The starting design is a 63-residue minibinder with two helices, set against a DUF5348 domain-containing protein from Paenibacillus. All structures and binding outcomes here are computed predictions, not assay measurements.

Target sequence: MKEQIEKELNALLPRIQQVVSMIKESEENWTADYDQNDPDDQYVRHMFYQTADLLDDAGRLLKKVFKDPIIVGRLSKGDNGRYSLGGIEFTSGAGIEFLNDQCEFPRWVASRFEHNGDDYYIVNYPELTLDGLYARVK

Starting binder: NRRRRRRRLERRYKRRAREVRDNGYDIAADAPSLGPATLAARLAFYARQQQELLAIYEELLAQ

In silico complex, binder last:
């Protein structure tokens, strides 16, 4: 089932992107498509916008899933206080995935680096020790 | 100018809102396995994220 699900989602992604783009374009000039005095038109307009937002988020998740990693290894803290992986040095906002093994079932987690004025941390996981953390770049 | 600043704030809001939502899912999934100190740190960060999101929203309202 996993391989079949991946196939179906990969095929769906371009349609998701098309529909999201179409709805966003419609919102740019919504008075052309929706009557401002028609409550049913405003209801549909609102619902389509919310649908586009949800579909856009789904598309972002799928793009992450379908990217292959280019480097995997352990983070190392350099003399300048920045962390690196395989010769790639990271700064604030840089995307990173790490192996979260705090729980019963370890999993890869996608996040990003930020700096709190004292040290770098991974957004949503401020408790992690970054030096030696098993990570990957996609 | 004002329109460009509003668009930057909207993008920032959307990204941070996604991060807050994703963190909520992760905390819910992870909580049964986490020690109390780790869970407390995760929840404190989550609370700070929500406060930051509110601040961005208030800035958007001022535009």
């Amino acid at each position: 089932m996993k391989e079949q699900i991946e196939k179906e989602l990969n095929a769906l992604l371009p349609r998701i992107q098309q529909v999201v783009s179409m709805i966003k374009e419609s919102e740019e000039n919504w008075t052309a498509d929706y009557d401002q005095n028609d409550p049913d038109d405003q209801y549909v307009r609102h619902m389509f916008y919310q649908t586009a937002d949800l579909l856009d988020d789904a598309g972002r998740l799928l793009k992450k899933v379908f990217k292959d990693p280019i480097i995997v290894g352990r983070l190392s803290k350099g003399d300048n206080g920045r962390y690196s992986l395989g010769g790639i040095e990271f700064t604030s906002g840089a995307g990173i995935e790490f192996l979260n093994d705090q729980c019963e079932f370890p999993r890869w987690v996608a996040s990003r680096f930020e700096h709190n004025g004292d040290d770098y941390y991974i957004v949503n996981y401020p408790e992690l020790t970054l030096d030696g953390l098993y990570a990957r770049v996609k | 100018n004002r329109r460009r600043r509003r668009r930057r704030l909207e993008r920032r809001y959307k990204r941070r809102a996604r991060e807050v939502r994703d963190n909520g899912y992760d905390i819910a999934a992870d909580a049964p396995s986490l020690g109390p100190a780790t869970l407390a740190a995760r929840l404190a960060f989550y609370a700070r994220q929500q406060q930051e999101l509110l601040a961005i929203y208030e800035e958007l309202l001022a535009q």

On binder helix 1, K14, R18 and R21 form salt bridges with a helical acidic patch on the target (D53, D56 and D57). Further along, binder E19 pairs with target R112, and binder D26 and D30 with target R107. Helix 2 lays F45 and R42 against the target stretch from Y121 to E127, where N124 makes hydrogen bonds with both binder helices. Each variant is built on the running best, which begins as this design.

## Variant 1: E19D, I56L

Binder E19 pairs with target R112 and has a backbone hydrogen bond to N124, while binder I56 makes no lasting contact. Predicted affinity improves after these swaps, and both carry forward.

D19 keeps both interactions and also rests against target V123. The shorter acid may fit this spot more snugly, although a contribution from L56, still off the interface, cannot be excluded.

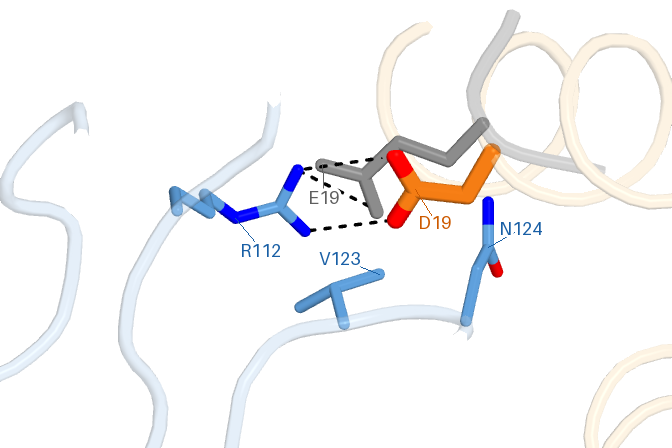
E19D, with the old side chain in gray, the new one in orange, and target R112, V123 and N124 in blue. In every panel, a dashed line is a polar contact in that particular model; the text follows the consensus of the predictions, so the two can differ.

## Variant 2: D22Q, T38I, R42A

Binder D22 grazes target N124, and binder T38 leans on target E127. Binder R42 hydrogen-bonds to the target's N124 backbone, lies against Y125 and forms a salt bridge with E127. For this trio, the model expects binding to fall sharply, so the running best stands.

The binder can no longer be placed with confidence. Losing the well-connected arginine is the likeliest cause, but it is not tested alone.

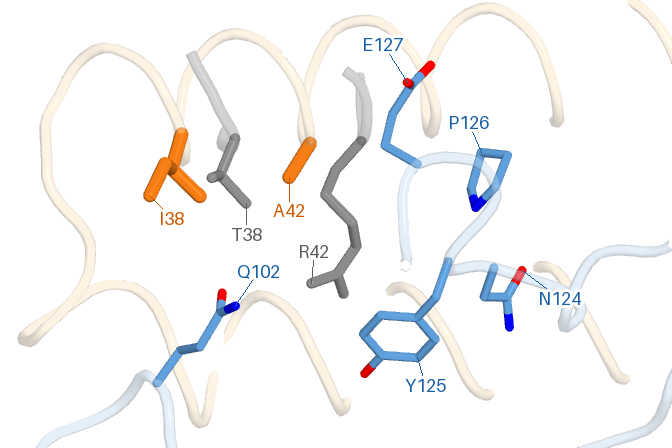
R42A and T38I near target Q102, N124, Y125, P126 and E127.

## Variant 3: N23M, S33K

Binder N23 sits against target N124 and hydrogen-bonds to it, while binder S33 touches target C103. With these swaps, the binder is predicted to hold the target far more loosely, and neither is kept.

There is no reliable bound structure to inspect. Methionine cannot reproduce the amide's hydrogen bonding, and lysine may be too long for the serine's place, so either could be responsible.

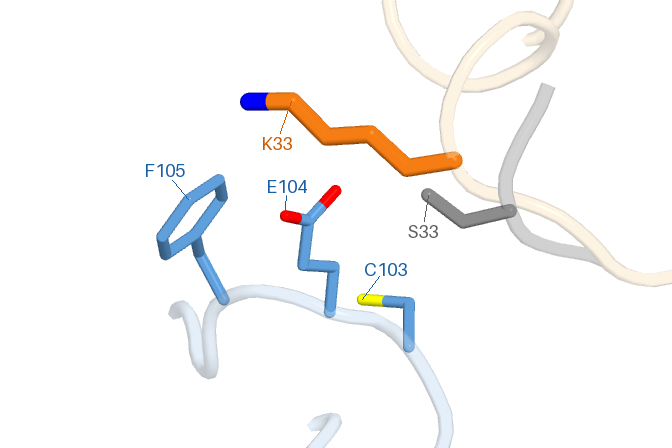
S33K near target C103, E104 and F105.

## Variant 4: S33A, L34F, R42W

Binder S33 and the loop residue L34 touch target C103 and Q102 respectively, and binder R42 engages target N124, Y125 and E127. The combination is modelled as strongly unfavorable and is dropped.

No dependable docking emerges. Tryptophan offers plenty of surface but no charge for target E127, which may matter, as may the added bulk in the binder's loop.

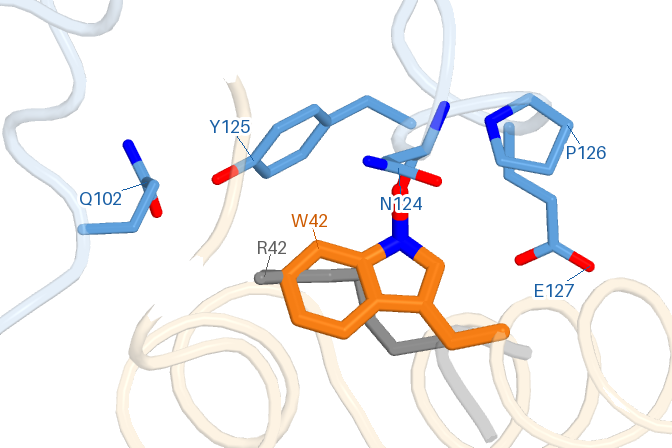
R42W beside target Q102, N124, Y125, P126 and E127.

## Variant 5: D30E, A41K

Binder D30 touches target C103 and pairs with R107, while binder A41 only brushes target P126 and E127. Computed affinity improves, making this the running best.

E30 retains the aspartate's contacts and adds packing and a hydrogen bond with target Y125, plausibly through its extra methylene. K41 lies against target E127, where a positive charge should be welcome, though no salt bridge appears. Either swap could supply the gain.

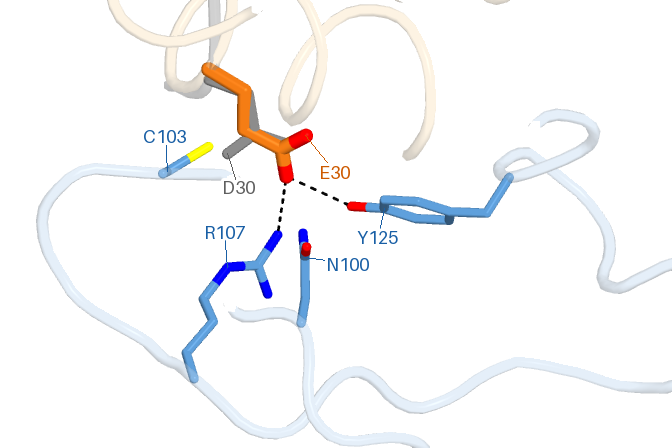
D30E among target N100, C103, R107 and Y125.

## Variant 6: A29Q, T38V, L54A

Of these binder residues, only T38 has a steady partner, target E127. The model expects binding to rise, and all three swaps join the running best.

V38 rests on E127 as the similarly shaped threonine did, and Q29 and A54 make no lasting contact. The contacts do not explain this gain.

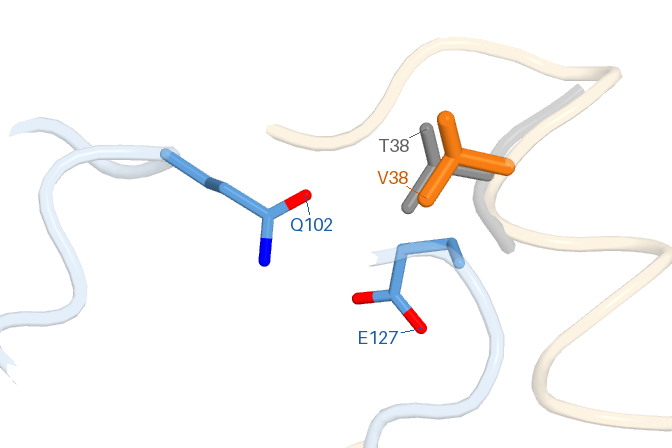
T38V beside target Q102 and E127.

## Variant 7: E30L, F45R

In the running best, binder E30 hydrogen-bonds to target N100 and Y125, touches C103 and pairs with R107. Binder F45 covers target Y121, V123, N124 and P126. This variant is predicted to bind much more loosely and is set aside.

L30 keeps only target C103, while R45 keeps P126 and finds a salt bridge to E127. Elsewhere, binder R15 and Q29 gain contacts as L34, V38 and K41 lose theirs. The new interactions apparently cannot replace the acid's network and the ring's packing.

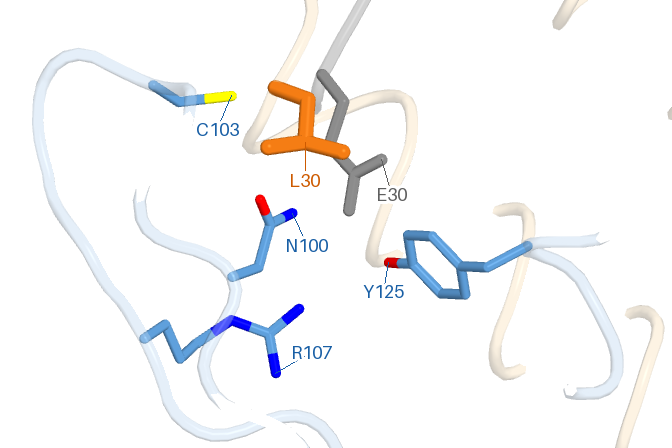
E30L among target N100, C103, R107 and Y125.

## Variant 8: K14E, D19K, E30I

Binder K14, D19 and E30 form salt bridges with target D53, R112 and R107 respectively. The prediction for these swaps is heavily unfavorable, and none is retained.

The binder's placement becomes uncertain. Reversing two charges and removing another probably spoils the charge matching along helix 1.

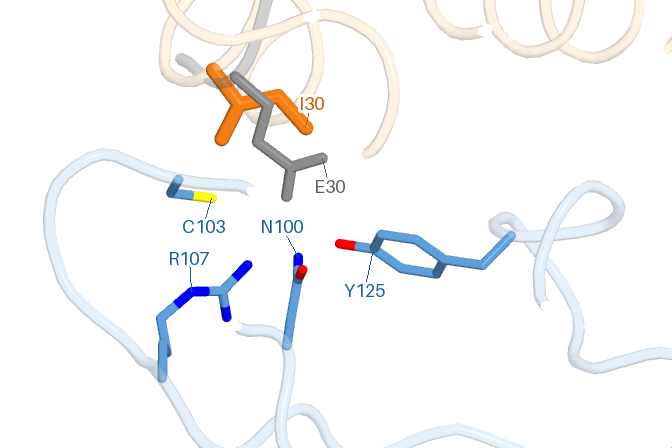
E30I among target N100, C103, R107 and Y125.

## Variant 9: R5E, D19E, Y46F

Binder R5 and Y46 have no regular partners, while D19 contacts target R112, V123 and N124. Predicted affinity is essentially unchanged, so the running best stays.

E19 keeps all those partners, including V123. Either acid seems acceptable here, which cautions against crediting variant 1 to side-chain length alone.

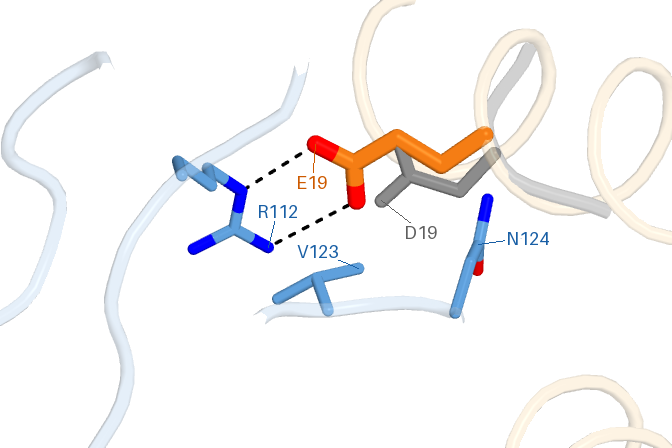
D19E beside target R112, V123 and N124.

## Variant 10: R3L, F45E

Binder R3 skims target E28, and binder F45 spreads over target Y121, V123, N124 and P126. For this pair, the model expects binding to fall, and both swaps are discarded.

L3 has no steady contact, and E45 reaches only target P126. Since R3 touched so little, the likelier cause is trading an aromatic ring for an acid on a largely nonpolar patch.

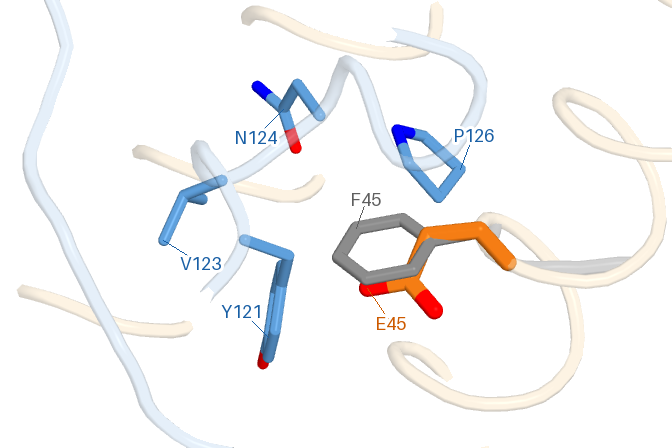
F45E against target Y121, V123, N124 and P126.

## Variant 11: R3K, D19L

Binder R3 is marginal at target E28, whereas binder D19 holds the salt bridge to target R112. The variant is predicted to bind far more weakly and is not adopted.

K3 finds no stable partner. L19 nestles against target V123 and N124 but loses the salt bridge and backbone hydrogen bond, and binder R42 and Q49 lose their hydrogen bonds to N124 too. The acid may therefore help seat both helices on this loop.

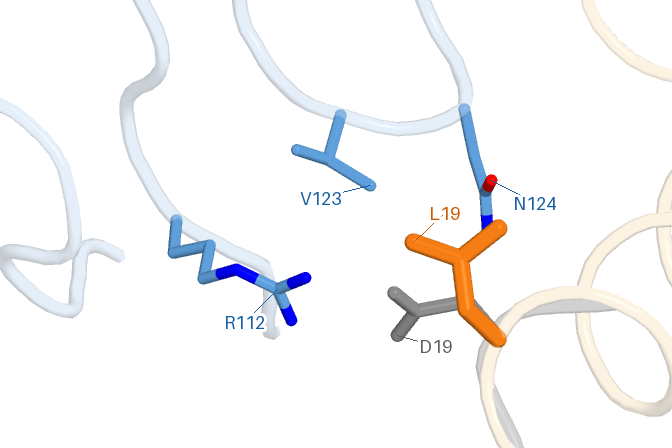
D19L beside target R112, V123 and N124.

## Variant 12: R15G, D19K

Binder R15 lies against target R112 despite their like charges, and binder D19 pairs with that same arginine. These swaps are computed to be very unfavorable, leaving the running best in place.

G15 loses contact, and K19 puts a positive charge near R112. Hydrogen bonds from binder D26 to target Y125 and binder E30 to target N100 also disappear. Repulsion in place of attraction is a plausible cause, and glycine may weaken the helix as well.

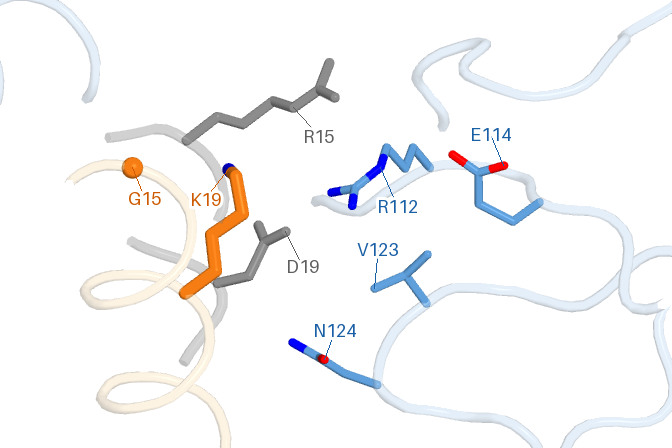
D19K and R15G near target R112, E114, V123 and N124.

## Variant 13: E30D, F45D

Binder E30 links target N100, C103, R107 and Y125, while binder F45 covers the patch around target V123. Modelled affinity is reduced, and the swaps are not kept.

D30 preserves the salt bridge and hydrogen bonds but no longer packs against target Y125, and D45 touches only P126. Binder D26 trades its Y125 hydrogen bond for packing, and binder S33 gains a bond to the target's E104 backbone. With position 30 largely intact, the missing ring looks like the larger cost.

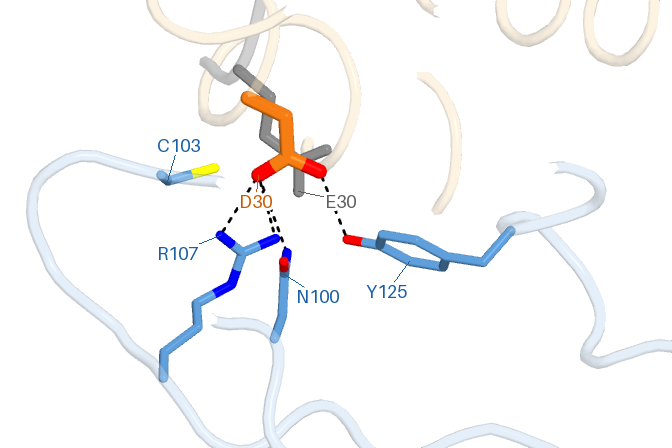
E30D among target N100, C103, R107 and Y125.

## Variant 14: K14I, R16M

Binder K14 hydrogen-bonds to target Y49 and pairs with D53, while binder R16 sits near the like-charged target R112. The model expects binding to drop, so the running best is unchanged.

Neither I14 nor M16 makes steady contact. Any relief from repulsion at position 16 seems outweighed by losing the lysine's polar interactions.

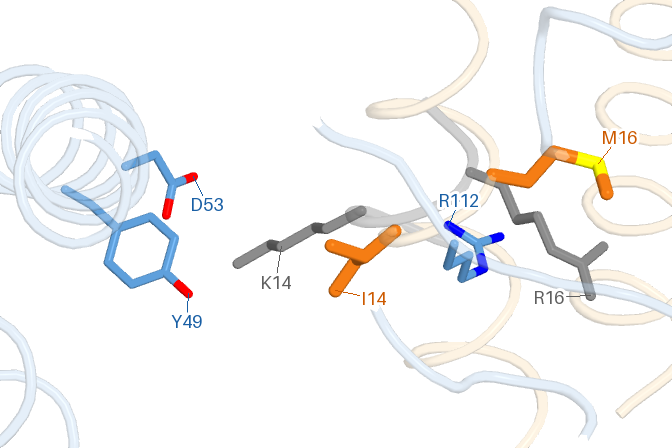
K14I and R16M with target Y49, D53 and R112.

## Variant 15: D26S, F45V

Binder D26 pairs with target R107 and hydrogen-bonds to Y125, and binder F45 lies across target Y121, V123, N124 and P126. Looser binding is predicted, and neither swap carries forward.

S26 hydrogen-bonds to both of the aspartate's partners but lacks the salt bridge, and V45 reaches only target P126. Binder S33 again bonds to the target's E104 backbone. Lost charge and reduced coverage could both contribute.

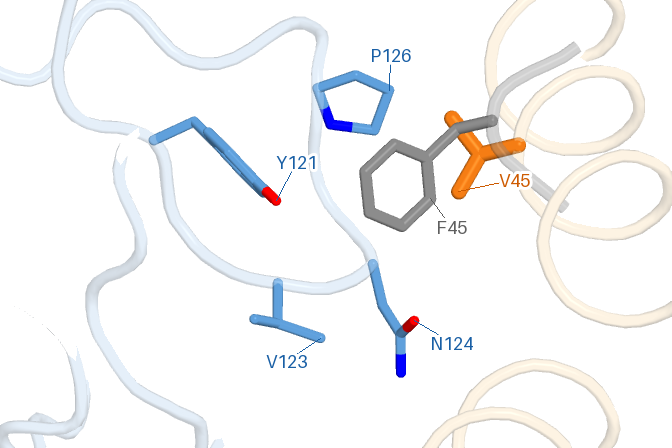
F45V against target Y121, V123, N124 and P126.

## Variant 16: E30A, F45L

Binder E30 supplies the polar network around target R107, and binder F45 the packing around target V123. The pair is predicted to be strongly unfavorable and is rejected.

A30 has no lasting contact, while L45 keeps target N124 and P126. Binder R18 loses its salt bridge to target D57, and binder L34 and V38 lose their packing, though R21 gains some. Leucine preserves more contact than valine did, so the steeper fall suggests that the acid at position 30 matters considerably.

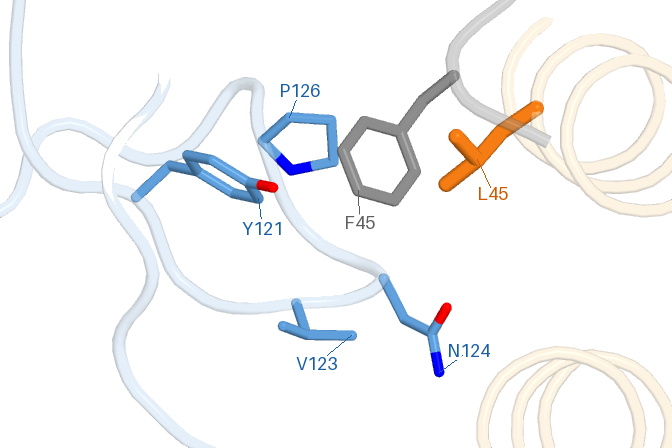
F45L against target Y121, V123, N124 and P126.

## Variant 17: K14Y, R42L, F45H

Binder K14 holds target Y49 and D53, while binder R42 and F45 share the target stretch from Y121 to E127. Predicted affinity is greatly reduced, and the running best remains.

The model settles on no trustworthy arrangement. Removing salt bridges on both helices while introducing a smaller, more polar ring probably costs too much, though the effects cannot be separated.

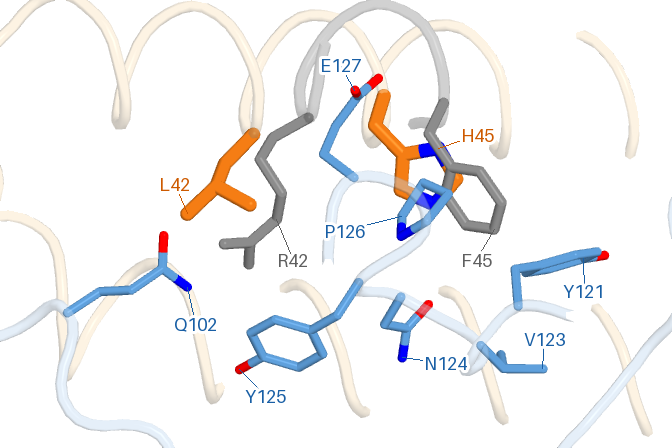
F45H and R42L near target Q102, Y121, V123, N124, Y125, P126 and E127.

## The overall best and what the target favors

The best design is variant 6, carrying E19D, A29Q, D30E, T38V, A41K, L54A and I56L. It is predicted to bind far better than the start, with a confidently modelled interface.

Final binder: NRRRRRRRLERRYKRRARDVRDNGYDIAQEAPSLGPAVLAKRLAFYARQQQELAALYEELLAQ

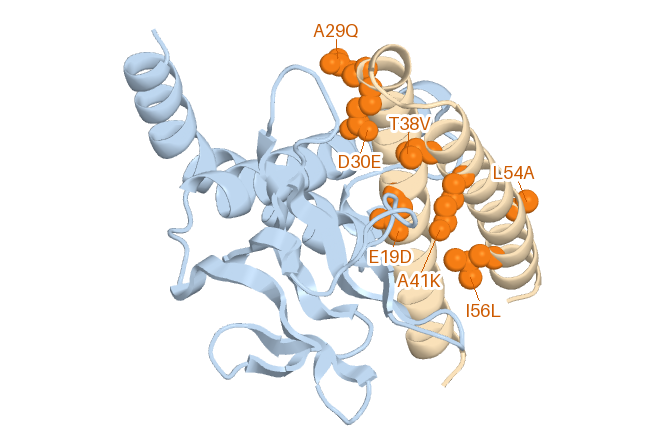
The final complex, with the target in pale blue, the binder in pale orange and side chains that differ from the start as orange spheres.

On helix 1, the predictions favor matched charges. Basic side chains at binder positions 14, 18 and 21 face target D53 and D57. Position 19 suits either acid opposite target R112, and acids at 26 and 30 serve target R107 and Y125, with glutamate possibly the better fit at 30.

Around the target's N124 loop, they favor a broad nonpolar ring at binder position 45, arginine at 42, and retaining the hydrogen-bonding amides of binder N23 and Q49, although Q49 is never varied. Binder V38 and K41 provide packing against target E127.

The predictions argue against nonpolar or basic replacements for the interface acids, removing the positive charge at 14 or 42, and smaller or charged residues at 45. Because every variant combines swaps, these preferences are inferences, best supported where the pattern recurs, at binder positions 19, 30, 42 and 45.